Q: The target is a MepB family protein from Flavobacterium: MPTEKTVIDLLPKQLKVIKEAFYDSNKLKITQLTINAESKEYEACAFLLNNKKVVYRQAKITPTKSGQFVTIWKRNSAGITAPFDEEDDFDYFVITVINNEKIGQFIFPKTVLNAKGIISHNSKTGKRGMRVYAPSDAIFSKQAIQTQKWQADFFYVLTEENSAVMKSFRELF

The starting 69-residue minibinder is: HLTLEERKNEIRSILYEQHEKNFMKYLAEKAKELKAAGKSEAEIEEELDDEEEEFSVMLDAIDKYVASL

Modelled complex:
């Protein structure tokens, strides 16, 4: 059985930093880590964070637009690349955004992902890529404003270590 | 030797990754052209939003192509 030290050595680079800086001091433990074969540029993996099943990504800044882009495909049981599905066994997407040394995470419950059409449900195909907008991102289009607005409810700034924010963050897991 | 389905899956994965690379490069070049043409931040963002919606359309086309092999 892998030790906790062995799990730490397998973590994607930035996720390891987040664990050491924010998760450990908040009693958030990563277990049952699975590294994705694909989307490694987005640190794609899955794990338990305490008792919650997490699909994990880190979004990328693109020089062309506000916000950040992330791929959200998986290989399904047949080995085919596909969007995630409402029947998949997970509780949250956790999407890290890093900008100018500020670190935040979107914690999207599966129910929200369903409601927004991000994962497949009722024969409607989900998305294989999405854009995330931190509340502080400057954006201008109607579509981006509407997206930023609903995403803001699920965003947690970690680097400020605000006690009320961190309490709410810990209580999700 | 890989089975036919395993070969199809490898092809799909390669095409998905190549599409992402090409798409990001295309968006970066498009944004540079629009900025050089004097477009506002809002105009650039709206045009790139339209282009980003095409990302999934190409993935669907790749899926259809691979299914036909």
């Amino acid at each position: 059985m892998p030790t906790e030290k062995t799990v730490i050595d397998l973590l994607p680079k930035q996720l390891k930093v987040i664990k050491e800086a924010f998760y450990d001091s908040n009693k958030l433990k990563i277990t049952q880590l699975t590294i994705n074969a694909e989307s490694k540029e987005y640190e794609a993996c899955a794990f338990l964070l305490n008792n919650k099943k997490v699909v994990y990504r880190q979004a990328k800044i693109t020089p062309t637009k506000s916000g950040q882009f992330v791929t959200i495909w998986k290989r399904n049981s047949a080995g085919i690349t596909a969007p995630f599905d409402e029947e998949d066994d997970f509780d949250y997407f956790v999407i890290t955004v890093i900008n100018n040394e500020k670190i935040g995470q979107f914690i999207f419950p599966k129910t929200v992902l369903n409601a927004k059409g991000i994962i497949s449900h009722n024969s409607k195909t989900g998305k294989r890529g999405m854009r995330v907008y931190a509340p502080s991102d400057a954006i201008f289009s109607k579509q981006a404003i509407q997206t930023q607005k609903w995403q803001a409810d699920f965003f947690y700034v970690l680097t400020e270590e605000n006690s009320a924010v961190m309490k709410s963050f810990r209580e999700l897991f | 030797h890989l089975t036919l389905e395993e070969r199809k899956n490898e092809i799909r994965s390669i095409l998905y990754e190549q599409h992402e690379k090409n798409f990001m490069k295309y968006l970066a070049e498009k944004a540079k052209e629009l900025k050089a043409a004097g477009k506002s931040e809002a105009e650039i963002e709206e045009e790139l939003d339209d282009e980003e919606e095409e990302f999934s359309v190409m993935l669907d086309a790749i899926d259809k192509y691979v299914a036909s092999l």

How does it sit?

A: Two binder helices lie against the target's strands and loops. Helix 1 touches target E38, Y42 and I80, helix 2 reaches target K65, R131 and F140, and both meet target F69, W73 and R128. All structures and binding effects here are model predictions, not experimental findings.

Q: Does the Y16→W, E53→L mutant bind more tightly or more loosely than the start?

A: More loosely, by prediction. Y16, on helix 1, rests against target W73 and T81 and hydrogen-bonds to target R128; tryptophan is bulkier and lacks its hydroxyl. E53, on helix 2, only grazes the target. The mutant has no reliable placement, so its contacts are unknown.

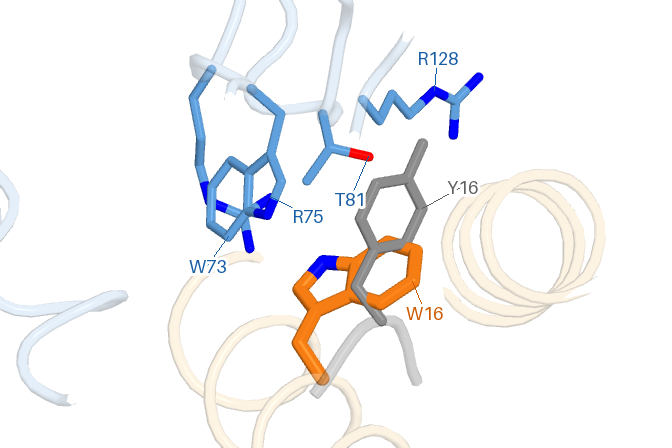
Y16→W near target W73, T81 and R128, with the old side chain gray, the new orange and target residues blue. Throughout, dashed lines are the polar contacts of just the one model drawn; the discussion ignores those that don't recur across predictions.

Q: Is R12→T with Y16→R a stronger binder?

A: No, it is predicted to be far weaker, with no dependable pose. Threonine shortens R12's reach from helix 1 toward target I80, and arginine at 16 may repel target R128.

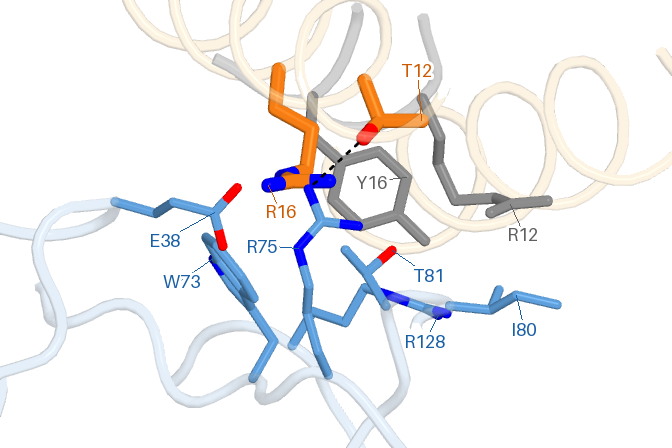
R12→T and Y16→R near target I80, W73 and R128.

Q: Does E20→K with E46→L disrupt association?

A: Yes, severely in the model, leaving the pose uncertain. Lysine might relieve repulsion between E20, on helix 1, and target E41, but endangers a hydrogen bond to target Y42. Leucine makes helix 2's contact with target S141 nonpolar. Either could be responsible.

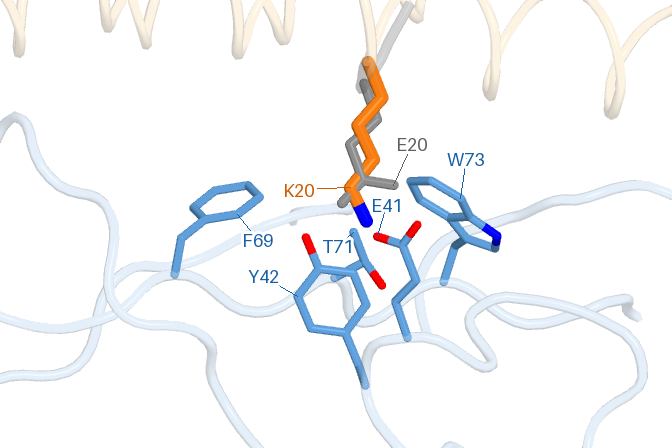
E20→K overlaid on the earlier pose, near target E41 and Y42.

Q: What is the expected outcome of S13→K with E41→D?

A: Probably diminished binding, with no trustworthy pose. S13, on helix 1, hydrogen-bonds to target E38 and R75, and lysine might repel that arginine. Aspartate at 41, on helix 2, may fall short of target F140.

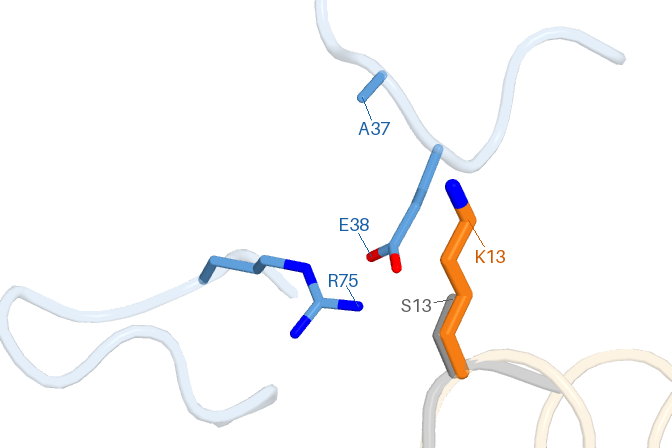
S13→K overlaid on the earlier pose, near target E38 and R75.

Q: Does S13→Y with F55→V enhance binding?

A: No, predicted binding is about the same, so the start stays. Y13 trades serine's hydrogen bonds for packing against target A37 and E38. V55, on helix 2, keeps target F69 but exchanges target W73 for R128. Binder F23 also reaches target F69, so gains may offset losses.

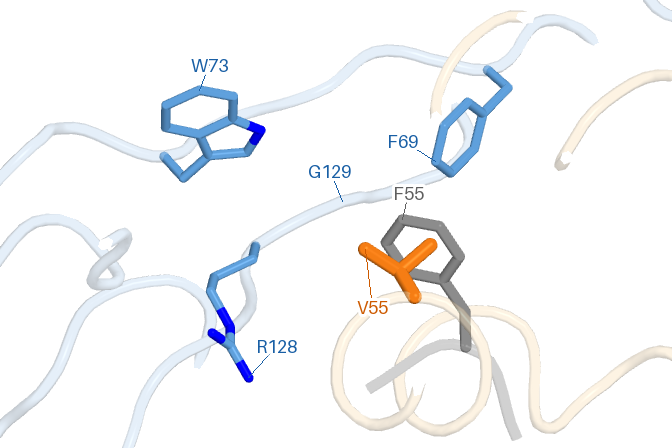
F55→V near target F69, W73 and R128.

Q: Would Y16→W with E52→M help or hurt?

A: Hurt badly, the model suggests, and no clear pose emerges. Besides replacing the tyrosine, it removes the helix 2 charge that forms salt bridges with target K65 and R131.

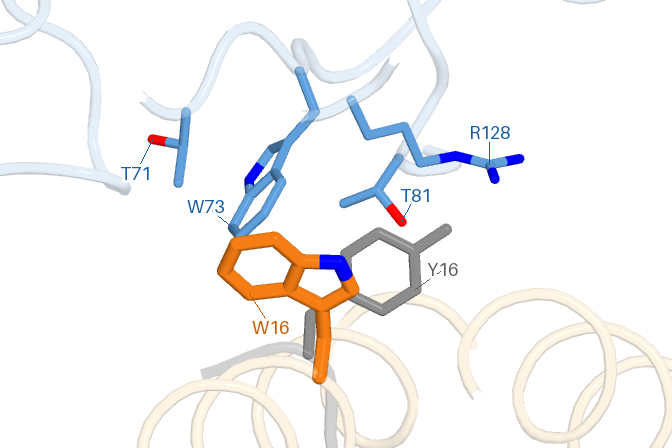
Y16→W overlaid on the earlier pose, near target W73, T81 and R128.

Q: Does R12→Y with M24→G bind more tightly or more loosely?

A: Far more loosely, by prediction, without a settled pose. A rigid ring replaces the flexible arginine beside target I80. Glycine removes M24's packing against target F69 and may loosen helix 1.

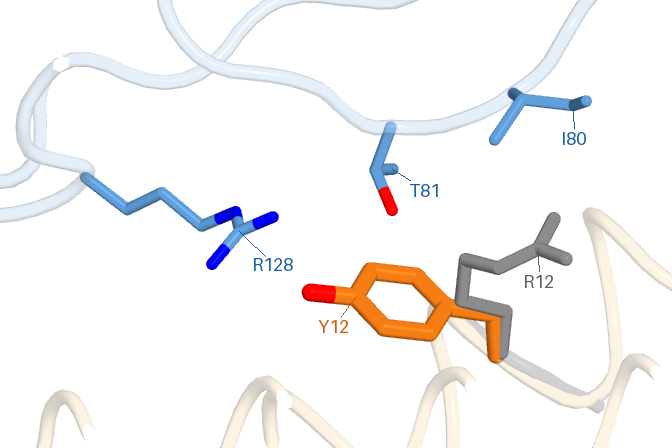
R12→Y overlaid on the earlier pose, near target I80.

Q: Is E17→R with A31→L stronger?

A: No, it is computed to be weaker, its placement uncertain. Both lie on helix 1. E17 has no lasting target contact, while A31 sits against target T64, where leucine may be too large.

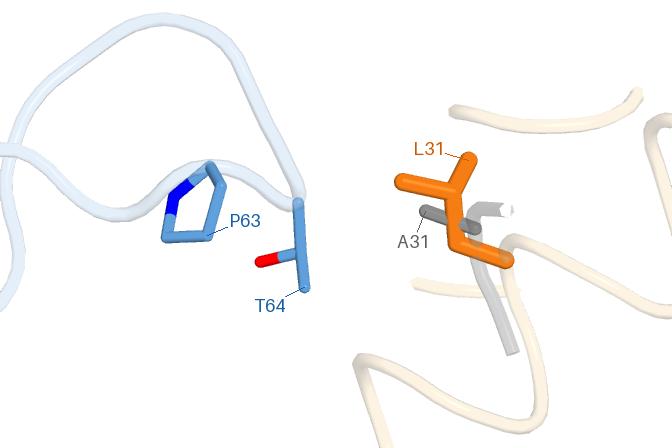
A31→L near target P63 and T64.

Q: Does S13→A with L59→P disrupt association?

A: Yes, in the prediction, and the pose is unresolved. Alanine lacks serine's hydroxyl, though the Y13 mutant manages without those hydrogen bonds. Proline is the likelier cause, as it could kink helix 2 where L59 meets target W73 and R128.

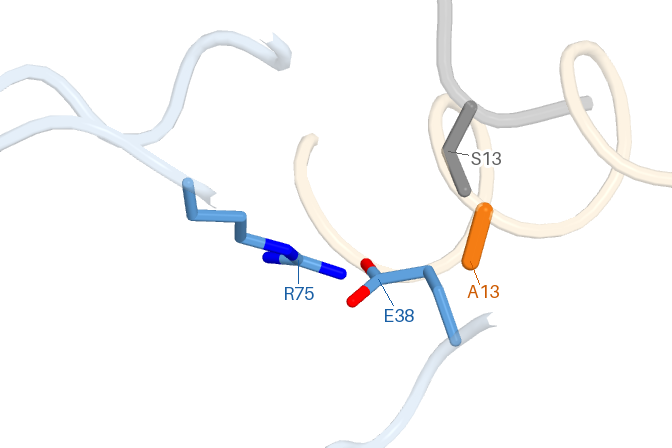
S13→A near target E38 and R75.

Q: What is expected of A42→K with S56→E?

A: Probably greatly improved binding, making this the best design so far. Both lie on helix 2. K42 touches target F140, as alanine does. Where serine only brushes target R128, E56 forms a salt bridge with it, lies against target K127 and hydrogen-bonds to the backbone of target R128 and G129. Binder N9 and S13 also gain hydrogen bonds to target T81. Glutamate's reach and charge plausibly explain the gain, though neither mutation is tried alone.

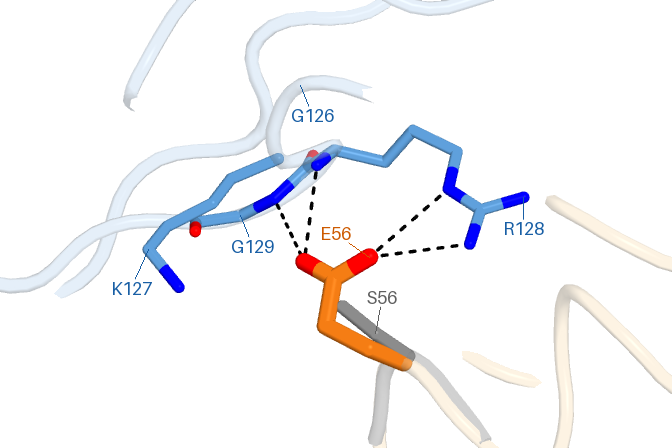
S56→E near target K127, R128 and G129.

Q: On that new base, does E45→R with L59→F enhance binding?

A: No, it reduces predicted binding. E45, on helix 2, hydrogen-bonds to the backbone of target F140 and S141; arginine keeps only packing against F140, and its charge may suit nearby target K65 poorly. F59 adds contact with target W73, apparently too little to compensate.

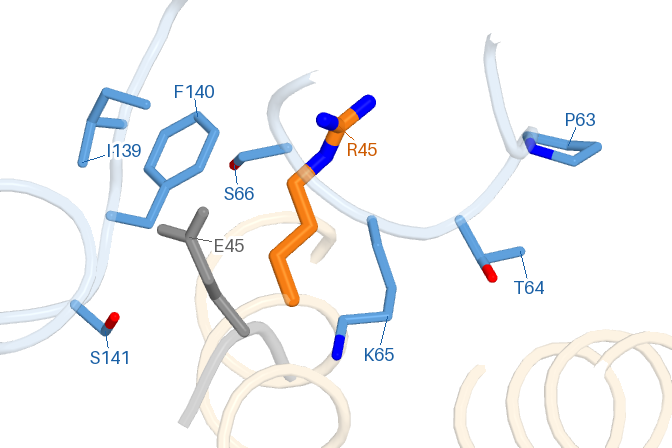
E45→R near target K65, F140 and S141.

Q: Would E52→R with D60→F help or hurt?

A: Hurt greatly, by prediction, with no credible pose. Both helix 2 acids form salt bridges, E52 with target K65 and R131, and D60 with target R128. The mutations reverse one charge and erase the other.

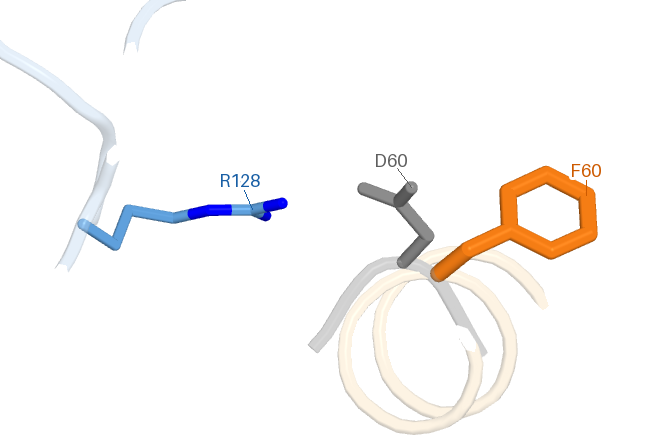
D60→F overlaid on the earlier pose, near target R128.

Q: Does E45→D with D63→N bind more tightly or more loosely?

A: More tightly in the model, so both mutations carry forward. The shorter D45 still touches target F140 but moves its hydrogen bonds to the side chain and backbone of target S66. N63, on helix 2, gives up a salt bridge to target R128, perhaps affordable because binder E56 and D60 also pair with it.

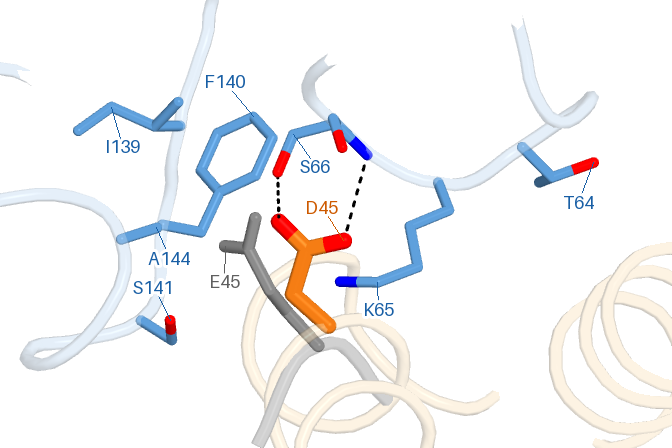
E45→D near target S66, F140 and S141.

Q: Is A31→G with E41→Q stronger than the best design so far?

A: Yes, it is predicted to be stronger, and both are kept. G31 now scarcely touches target T64, while Q41 hydrogen-bonds to that residue's backbone and stays against target F140. Glutamine's amide can donate a hydrogen bond, unlike a carboxylate, and glycine may make room.

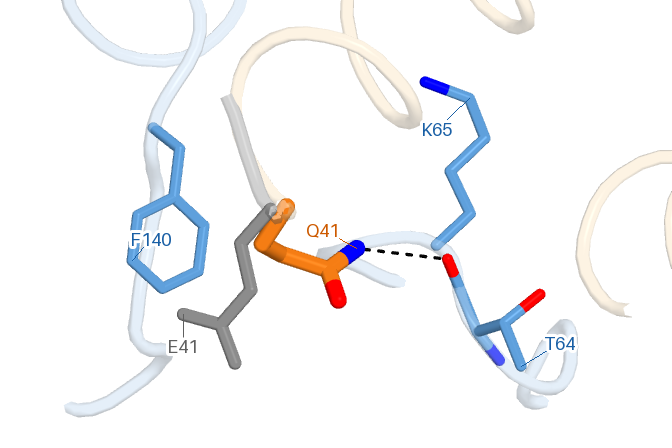
E41→Q near target T64, K65 and F140.

Q: Does Y16→F with E52→V disrupt association?

A: Yes, predicted association weakens. F16 keeps target W73 and T81 but loses the hydrogen bond to target R128. V52 still touches target R131, without the salt bridge. Packing alone seems insufficient, though the two losses cannot be separated.

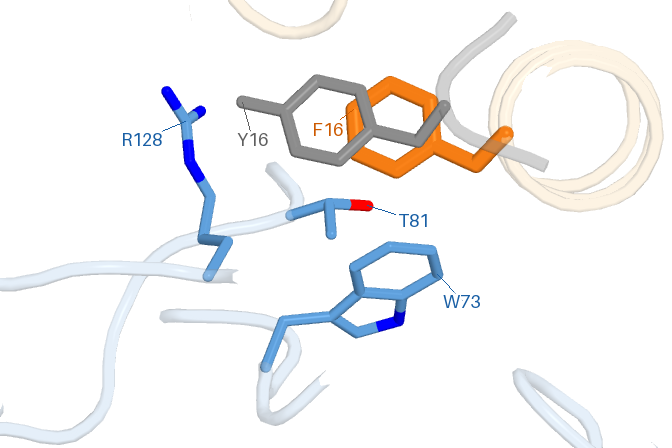
Y16→F near target W73, T81 and R128.

Q: What is expected of M24→Q with G31→V?

A: Probably greatly diminished binding. M24 lies against target K60 and F69, and G31 skims target T64. The binder adopts a different pose, in which neither replacement holds a target contact. Glutamine may be too polar here, or valine too bulky.

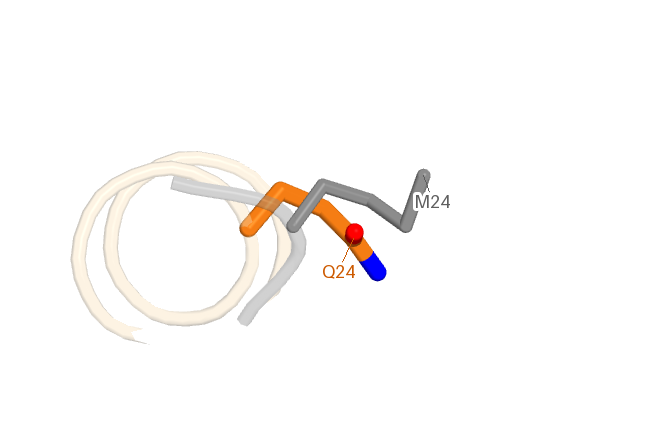
M24→Q, with the old binder overlaid on the new pose and no target residue close enough to draw.

Q: Which design comes out best?

A: The one carrying A31→G, E41→Q, A42→K, E45→D, S56→E and D63→N, with a confidently modelled interface and far better predicted binding than the start: HLTLEERKNEIRSILYEQHEKNFMKYLAEKGKELKAAGKSQKEIDEELDDEEEEFEVMLDAINKYVASL

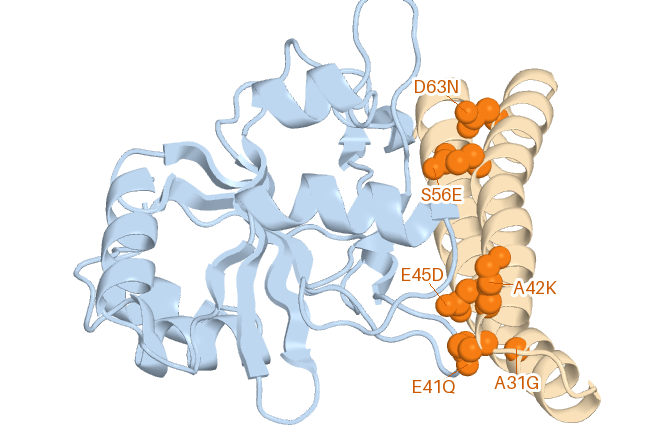
The final complex, with the target pale blue, the binder pale orange and changed side chains as orange spheres.

Q: What does this target want from a binder?

A: The predictions favor acids along helix 2: E56 and D60 for target R128, E52 for target R131, D49 for target K65, and the short D45 for target S66. They favor tyrosine at binder 16, combining packing with a hydrogen bond, and nonpolar side chains at binder 23, 24, 55 and 59 against target F69 and W73. Near target T64, they prefer glutamine at 41 and a tiny residue at 31.

They disfavor positive charge at 16, 45 or 52, bulk at 31, proline at 59, and replacing R12, E20 or M24. Because every mutant carries two mutations, each single-position preference remains an inference.